Designing a minibinder against a bacterial nitric oxide dioxygenase

The target is a bacterial nitric oxide dioxygenase, possibly a single domain of the full protein. The binder is a 69-residue miniprotein with three helices.

Target sequence: MNDQQKRLVQTSFARIVPKSEYAAKVFYGRLFEIIPEVQPLFKSDLKTQGIKLFQVISFAVCSLDNMDELLPLLHDLGRRHVKYGTQDSHYAFVGESLIWTLEKVLKDDFTPEIRQAWLDVYSLMAAAMAEAASQEIT

Starting binder sequence: MTFLERTYSGASPELRRLFRREVRELYRQAREYAAEGSERSRRLGRIVRKFARKLERALRIVDEREAAQ

The site is almost entirely helical. One side includes the target's Gln10, Phe13, Ala14, Val17 and Ser20, with Pro18 in a loop. The middle runs from Lys47 to Cys62 and includes Ile51, Phe54, Gln55, Ser58 and Phe59. The other side, from Asp68 to Arg80, is rich in charges.

All structures and binding effects described here are computed, not measured. Each round edits the baseline, meaning the best design so far, and is compared with it.

Round 1. The edit A11T falls in the binder's loop after helix 1, where Ala11 only grazes the target's Val17 and Pro18. The variant ranks better and becomes the baseline. Thr11 rests against both residues, probably because its larger, branched side chain fills space that alanine leaves empty. The gain comes even though the binder's Phe3 loses contact with the target's Phe13, and its Phe19 with the target's Gln55.

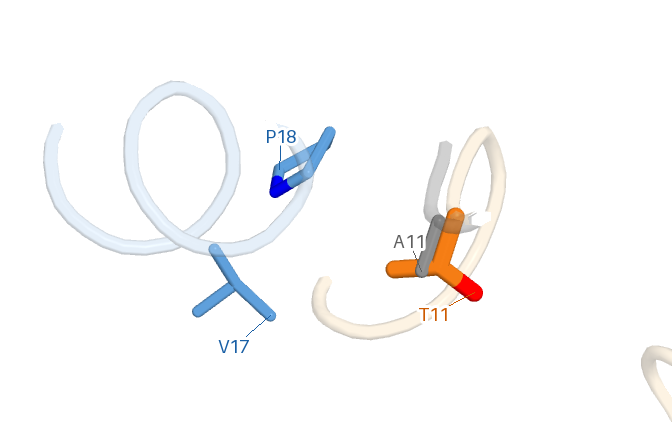
The A11T edit beside the target's Val17 and Pro18, with the old side chain in gray, the new one in orange and target residues in blue. Here and below, any dashes link polar atoms that lie close in one sampled model; only those that persist from model to model count as bonds in the text.

Round 2. In binder helix 1, Tyr8 lies against the target's Val17 and hydrogen-bonds to its Ser58. Y8F removes the hydroxyl. The predicted effect is negative, so Tyr8 stays. Phenylalanine still reaches Val17 but cannot bond to Ser58, and several neighboring contacts shift. The missing hydrogen bond is the simplest explanation.

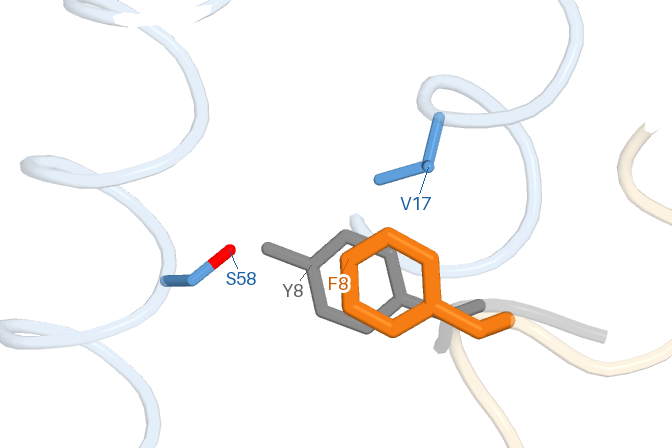
Y8F with the target's Val17 and Ser58.

Round 3. F3A and Y33M are made together. Phe3, in binder helix 1, touches the target's Gln10, Val61 and Cys62, while Tyr33, in helix 2, lies against the target's Asp76 and hydrogen-bonds to it. The pair ranks lower and is dropped. Ala3 reaches only Cys62, and Met33 gives up Asp76 for a faint contact with the target's Arg80. Either the smaller contact surface or the lost hydrogen bond could be responsible.

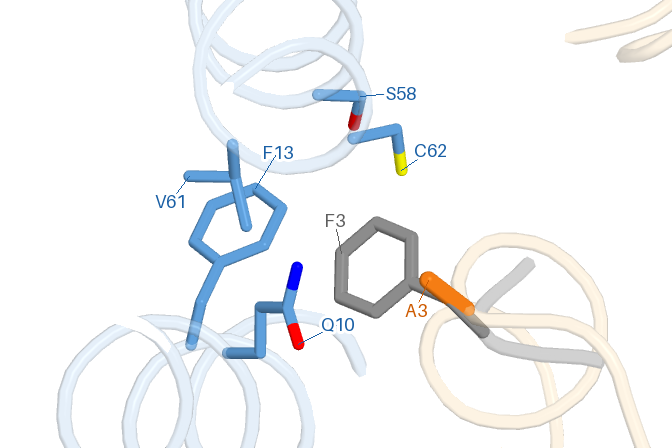
F3A among the target's Gln10, Phe13, Ser58, Val61 and Cys62.

Round 4. This round combines T7N with R21Y. Thr7, in binder helix 1, sits against the target's Phe13, Ala14 and Val17, and Arg21, in helix 2, just brushes the target's Thr48. Together the edits are predicted to weaken binding, and neither is kept. Asn7 has the same neighbors as threonine, while Tyr21 finds no lasting partner. The binder also loses the hydrogen bond from Tyr8 to the target's Ser58, and its Phe19 leaves the target's Val17. This round alone cannot separate the two edits.

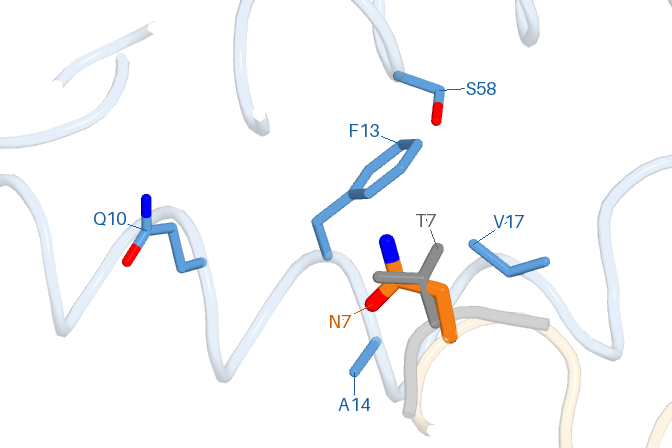
T7N with the target's Gln10, Phe13, Ala14, Val17 and Ser58.

Round 5. F3M replaces the binder ring that meets the target's Gln10, Val61 and Cys62, and E22F replaces a helix 2 glutamate lying along the target's Ile51 and Gln55. The variant ranks far worse and is discarded. Its placement on the target is too uncertain for contacts to be read. A rigid ring at position 22 might crowd the interface, but the methionine may also contribute.

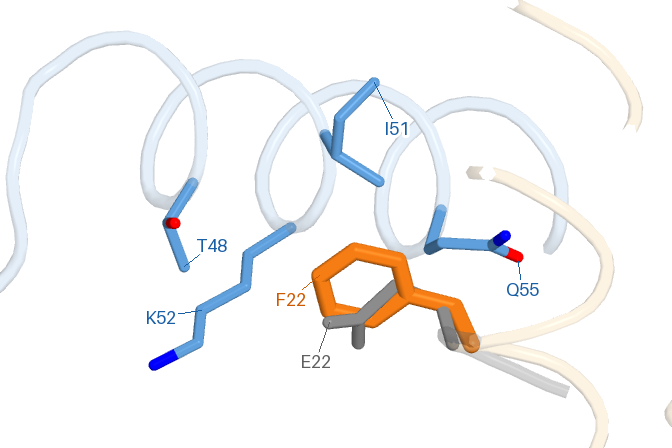
E22F near the target's Thr48, Ile51, Lys52 and Gln55.

Round 6. T7N now appears alone, changing the binder threonine that faces the target's Phe13, Ala14 and Val17. It ranks lower, and Thr7 remains. Asparagine keeps all three contacts, but the bond between the binder's Tyr8 and the target's Ser58 disappears again, so this edit is enough to cause that loss. A polar amide probably suits this nonpolar patch less well than threonine with its methyl group, and it may nudge the helix. An edit can keep its own contacts and still disturb a neighbor's.

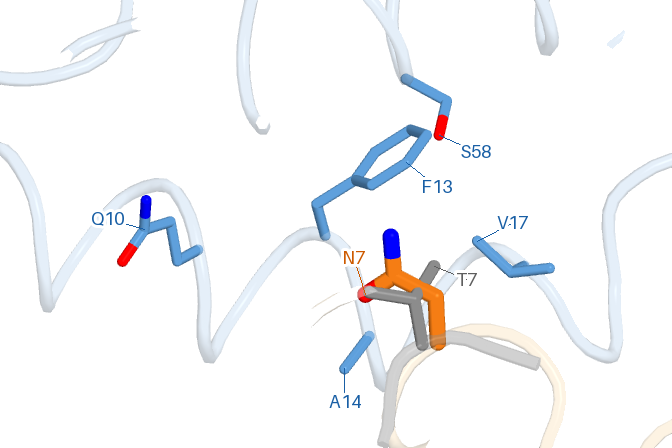
T7N on its own, with the target's Gln10, Phe13, Ala14, Val17 and Ser58.

Round 7. Leu18, in binder helix 2, leans on the target's Lys47 and Ile51, and L18E gives it a negative charge. The ranking is essentially unchanged, and the baseline keeps leucine. Glu18 touches both residues without forming a salt bridge to the lysine. Its methylene groups may stand in for leucine, which suggests that this position need not be fully hydrophobic.

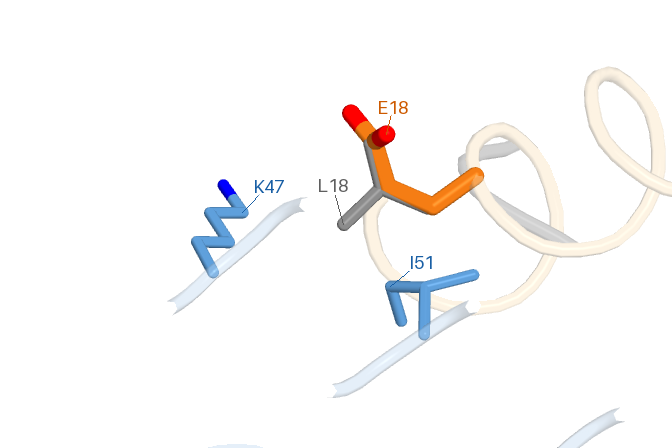
L18E beside the target's Lys47 and Ile51.

Round 8. L4F enlarges a binder helix 1 residue that touches the target's Cys62, while Y33F takes the hydroxyl from the tyrosine bonded to the target's Asp76. The predicted effect of the pair is negative, and the baseline stands. Phe4 still meets only Cys62, and Phe33 lies against the target's Arg80 instead of Asp76. As in round 3, losing the aspartate is a plausible cost, though a second edit again clouds the comparison.

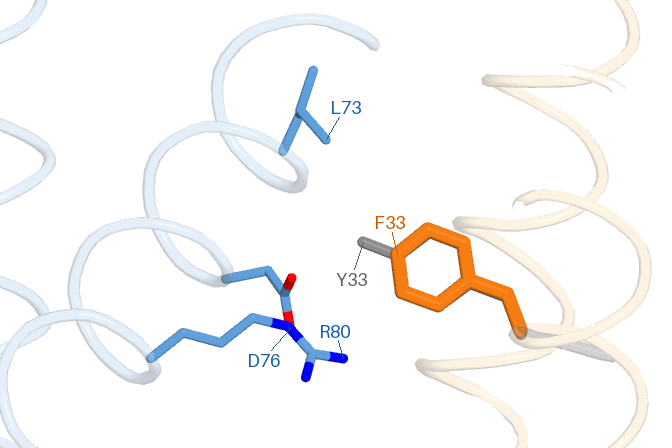
Y33F with the target's Leu73, Asp76 and Arg80.

Round 9. F3L puts a smaller, aliphatic side chain where the binder's Phe3 meets the target's Gln10, Val61 and Cys62. This edit is predicted to strengthen binding and joins A11T in the baseline. Leu3 keeps Gln10 and Cys62 but not Val61, and the binder's Thr7 loses the target's Ala14. The contacts do not explain the gain. Leucine may simply fit the space or the helix more comfortably.

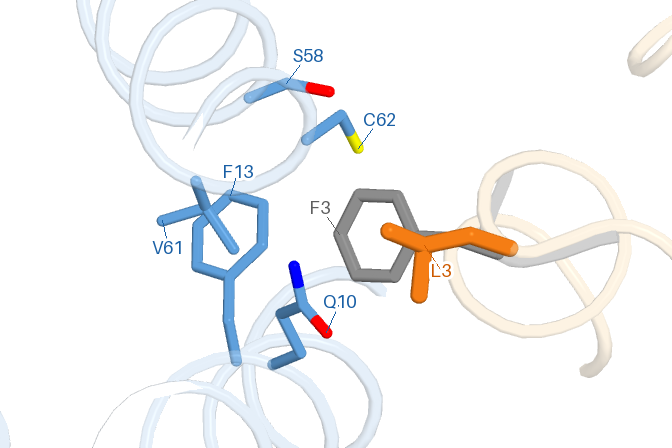
F3L among the target's Gln10, Phe13, Ser58, Val61 and Cys62.

Round 10. Early in binder helix 2, Leu15 rests on the target's Pro18 and Ser20. With L15H, the design ranks far lower, so leucine is retained. His15 hardly reaches Pro18, and the binder's Thr11 loses that proline too. Farther away, the binder's Arg40 parts from the target's Arg79. A flat, polar ring is probably a poor substitute for leucine against the nonpolar ring of proline.

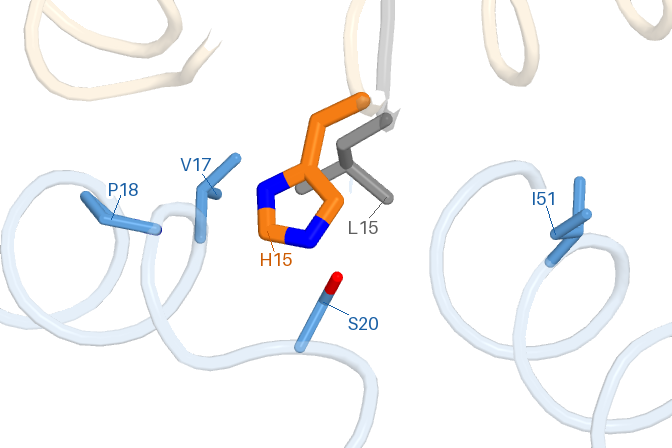
L15H with the target's Val17, Pro18, Ser20 and Ile51.

Round 11. E22Y introduces an aromatic side chain where the binder's Glu22 runs along the target's Ile51 and Gln55. It ranks far worse and is set aside. No reliable bound arrangement emerges, as in round 5. Both variants put a ring at position 22, and here it is the only edit, suggesting that this spot has no room for one or depends on the flexible, charged glutamate.

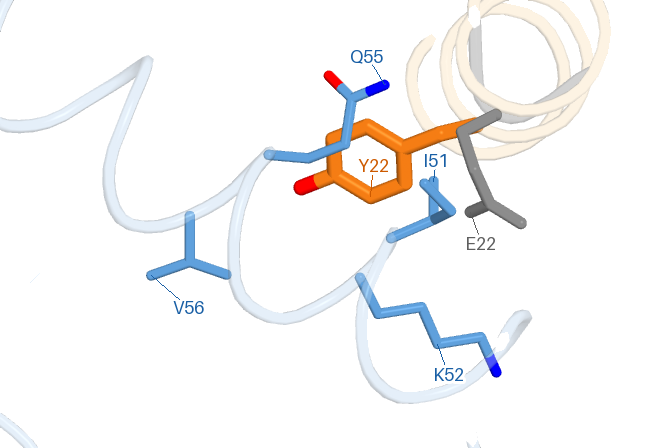
E22Y near the target's Ile51, Lys52, Gln55 and Val56.

Round 12. T11Y changes the binder loop residue on the target's Val17 and Pro18, and L18W changes the helix 2 residue on the target's Lys47 and Ile51. The predicted effect is strongly negative, and both edits are dropped. The complex cannot be modelled with confidence. Two large rings may overfill surfaces that smaller residues already reach, but their separate effects are unknown.

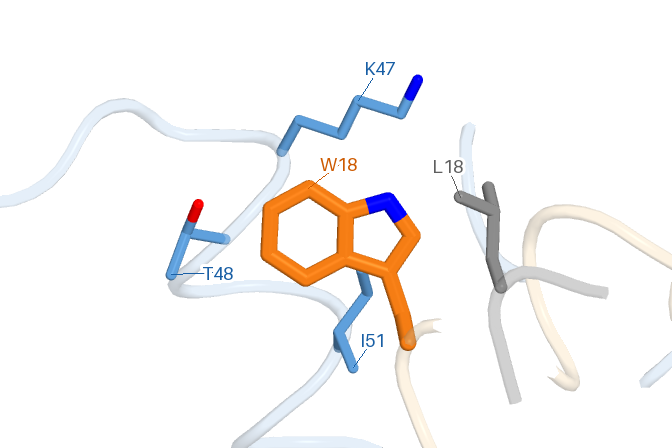
L18W beside the target's Lys47, Thr48 and Ile51.

Round 13. Y8T keeps a hydroxyl but removes the ring of the binder's Tyr8, which touches the target's Val17 and bonds to its Ser58. Binding is predicted to weaken sharply, and the baseline is unchanged. The variant has no dependable position on the target. Threonine is presumably too short to do either job. Taken with round 2, this suggests that the ring supplies both contact and reach, placing the hydroxyl where Ser58 can use it.

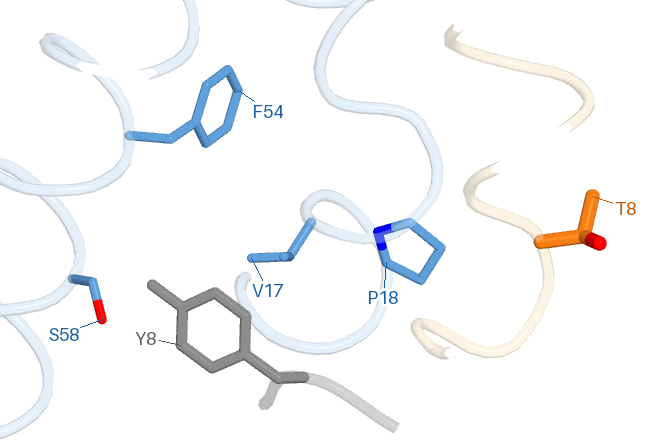
Y8T overlaid on the baseline's pose, with the target's Val17, Pro18, Phe54 and Ser58.

Round 14. The binder's Thr11 sits against the target's Val17 and Pro18, and T11V exchanges its hydroxyl for a methyl group. The variant ranks worse, leaving threonine in place. Val11 touches the same two residues, and the only contact lost is between the binder's Leu15 and the target's Ser20, which explains little. Size alone therefore seems not to account for round 1. The hydroxyl may also suit the loop's shape or its exposure to water.

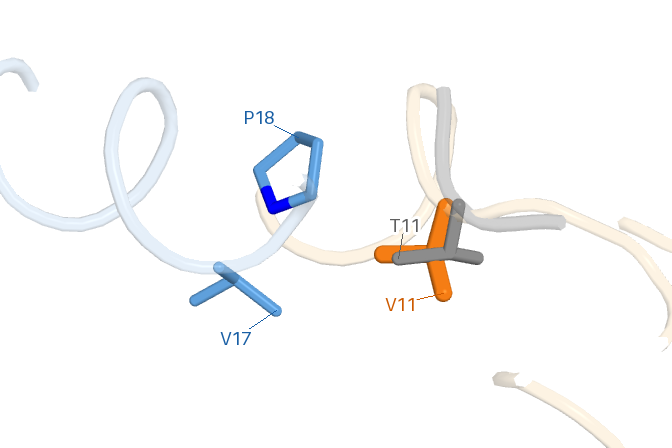
T11V beside the target's Val17 and Pro18.

Round 15. L15S and F19M both lie in binder helix 2. Leu15 touches the target's Pro18 and Ser20, and Phe19 nestles among the target's Val17, Ile51 and Phe54. The combination ranks much lower and is not kept. Ser15 only skims Ser20, and Met19 holds no consistent contact. Losing so much nonpolar contact is the likely cause, although the share of each edit is unknown.

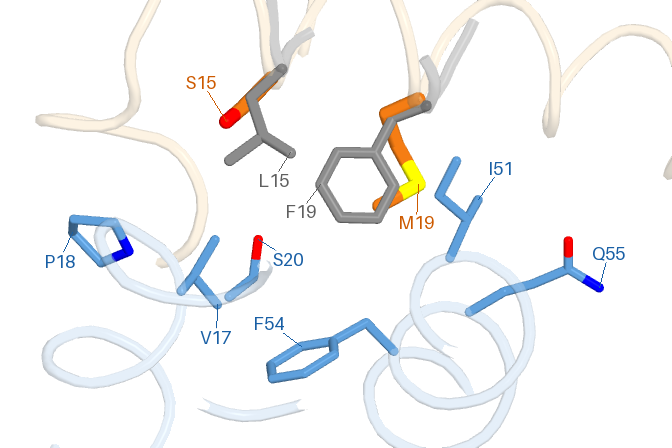
F19M and L15S with the target's Val17, Pro18, Ser20, Ile51, Phe54 and Gln55.

Round 16. L18Y places a phenol ring where the binder's Leu18 meets the target's Lys47 and Ile51. The predicted effect is large and negative, so the baseline holds. Tyr18 keeps both contacts and even hydrogen-bonds to Lys47, but the binder's Leu26 loses the target's Gln55 and its Leu44 loses the target's Leu73. The bulky ring may shift the binder as a whole, which would also fit the tryptophan variant in round 12. A new hydrogen bond does not guarantee a better design.

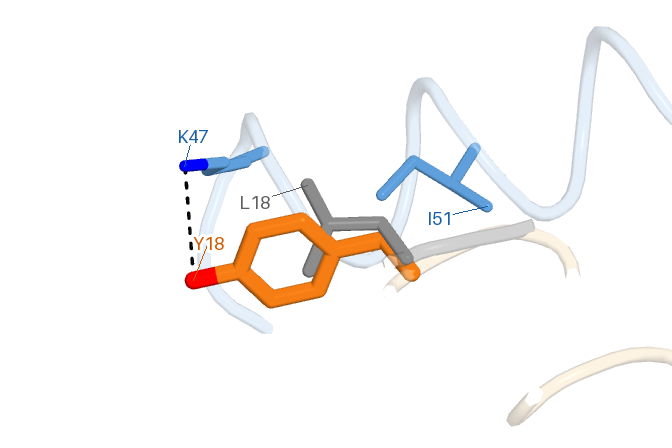
L18Y beside the target's Lys47 and Ile51.

Round 17. L18D and Y33R add opposite charges to binder helix 2. Leu18 touches the target's Lys47 and Ile51, and Tyr33 hydrogen-bonds to the target's Asp76. The pair ranks higher and is carried into the baseline. Asp18 forms a salt bridge with Lys47 while still touching Ile51, and Arg33 forms one with Asp76, although it also sits near the target's positive Arg80. These bridges plausibly outweigh that repulsion and a few lost contacts elsewhere. Glutamate at position 18 made no bridge and no difference, so charge alone seems insufficient there. Neither edit is tested singly, and the credit belongs to the pair.

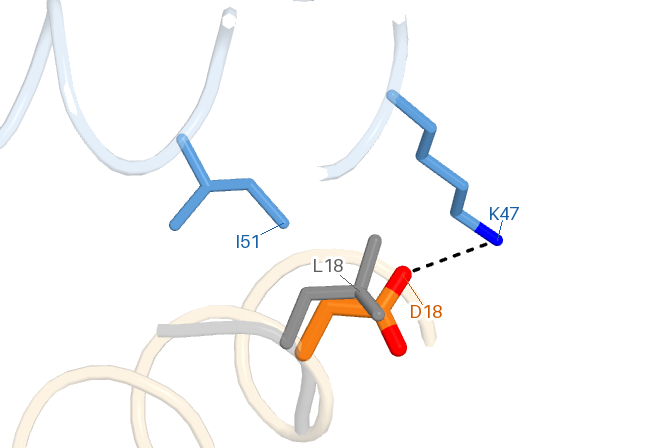
L18D beside the target's Lys47 and Ile51.

Round 18. In binder helix 3, Phe51 lies against the target's Ser58 and Phe59, and F51K swaps its ring for a charged chain. The design ranks far worse, and Phe51 stays. Lys51 touches only Phe59, and the binder's Ile47 loses its own contact with that ring. The edit probably breaks up a hydrophobic cluster and introduces a charge with no partner.

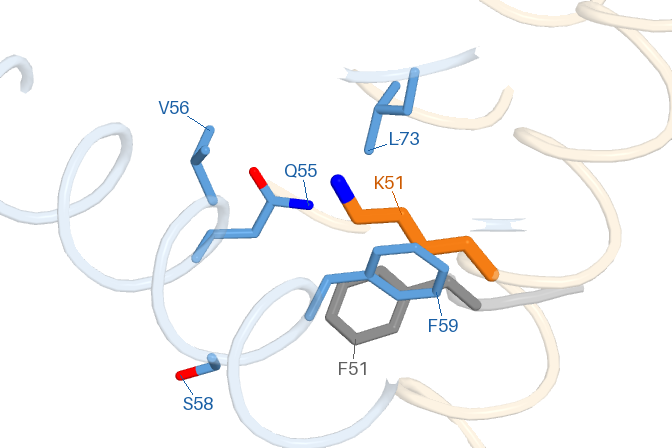
F51K among the target's Gln55, Val56, Ser58, Phe59 and Leu73.

The best design overall is the one from round 17, carrying F3L, A11T, L18D and Y33R. It ranks far better than the start, and its interface is predicted with confidence.

Final binder sequence: MTLLERTYSGTSPELRRDFRREVRELYRQARERAAEGSERSRRLGRIVRKFARKLERALRIVDEREAAQ

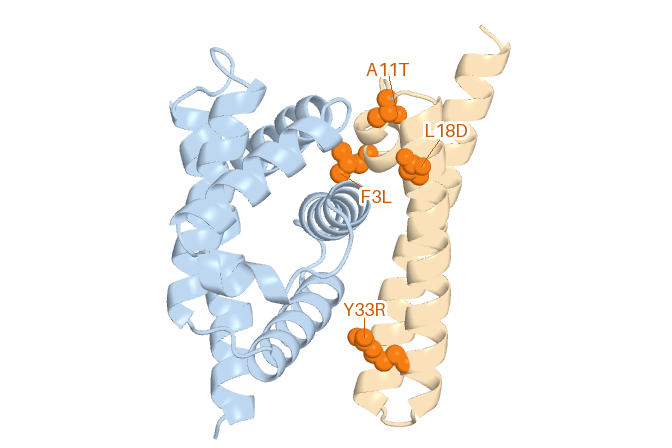
The final complex, with the target in pale blue, the binder in pale orange and the side chains that differ from the start as orange spheres.

For this target, the predictions favor a close-fitting, largely nonpolar center. In the binder, that means Leu15 on the target's Pro18, Phe51 on its Ser58 and Phe59, and probably Phe19 on its Ile51 and Phe54. Binder position 8 favors tyrosine, with its ring on the target's Val17 and its hydroxyl bonded to Ser58. Nearby, modest side chains do best: leucine at binder position 3 and threonine at 7 and 11.

Around this center, the predictions favor matched charges, with the binder's Asp18 and Arg33, supported only as a pair, facing the target's Lys47 and Asp76. In helix 3, the binder's Leu44 and Ile47 cover the target's Pro72, and its Lys50 forms a salt bridge with the target's Glu69, though no round tests these positions. The changes to avoid, on the same computed evidence, are aromatic rings at binder positions 18 and 22, polar or charged replacements at 15 and 51, and edits that cost Tyr8 its hydrogen bond.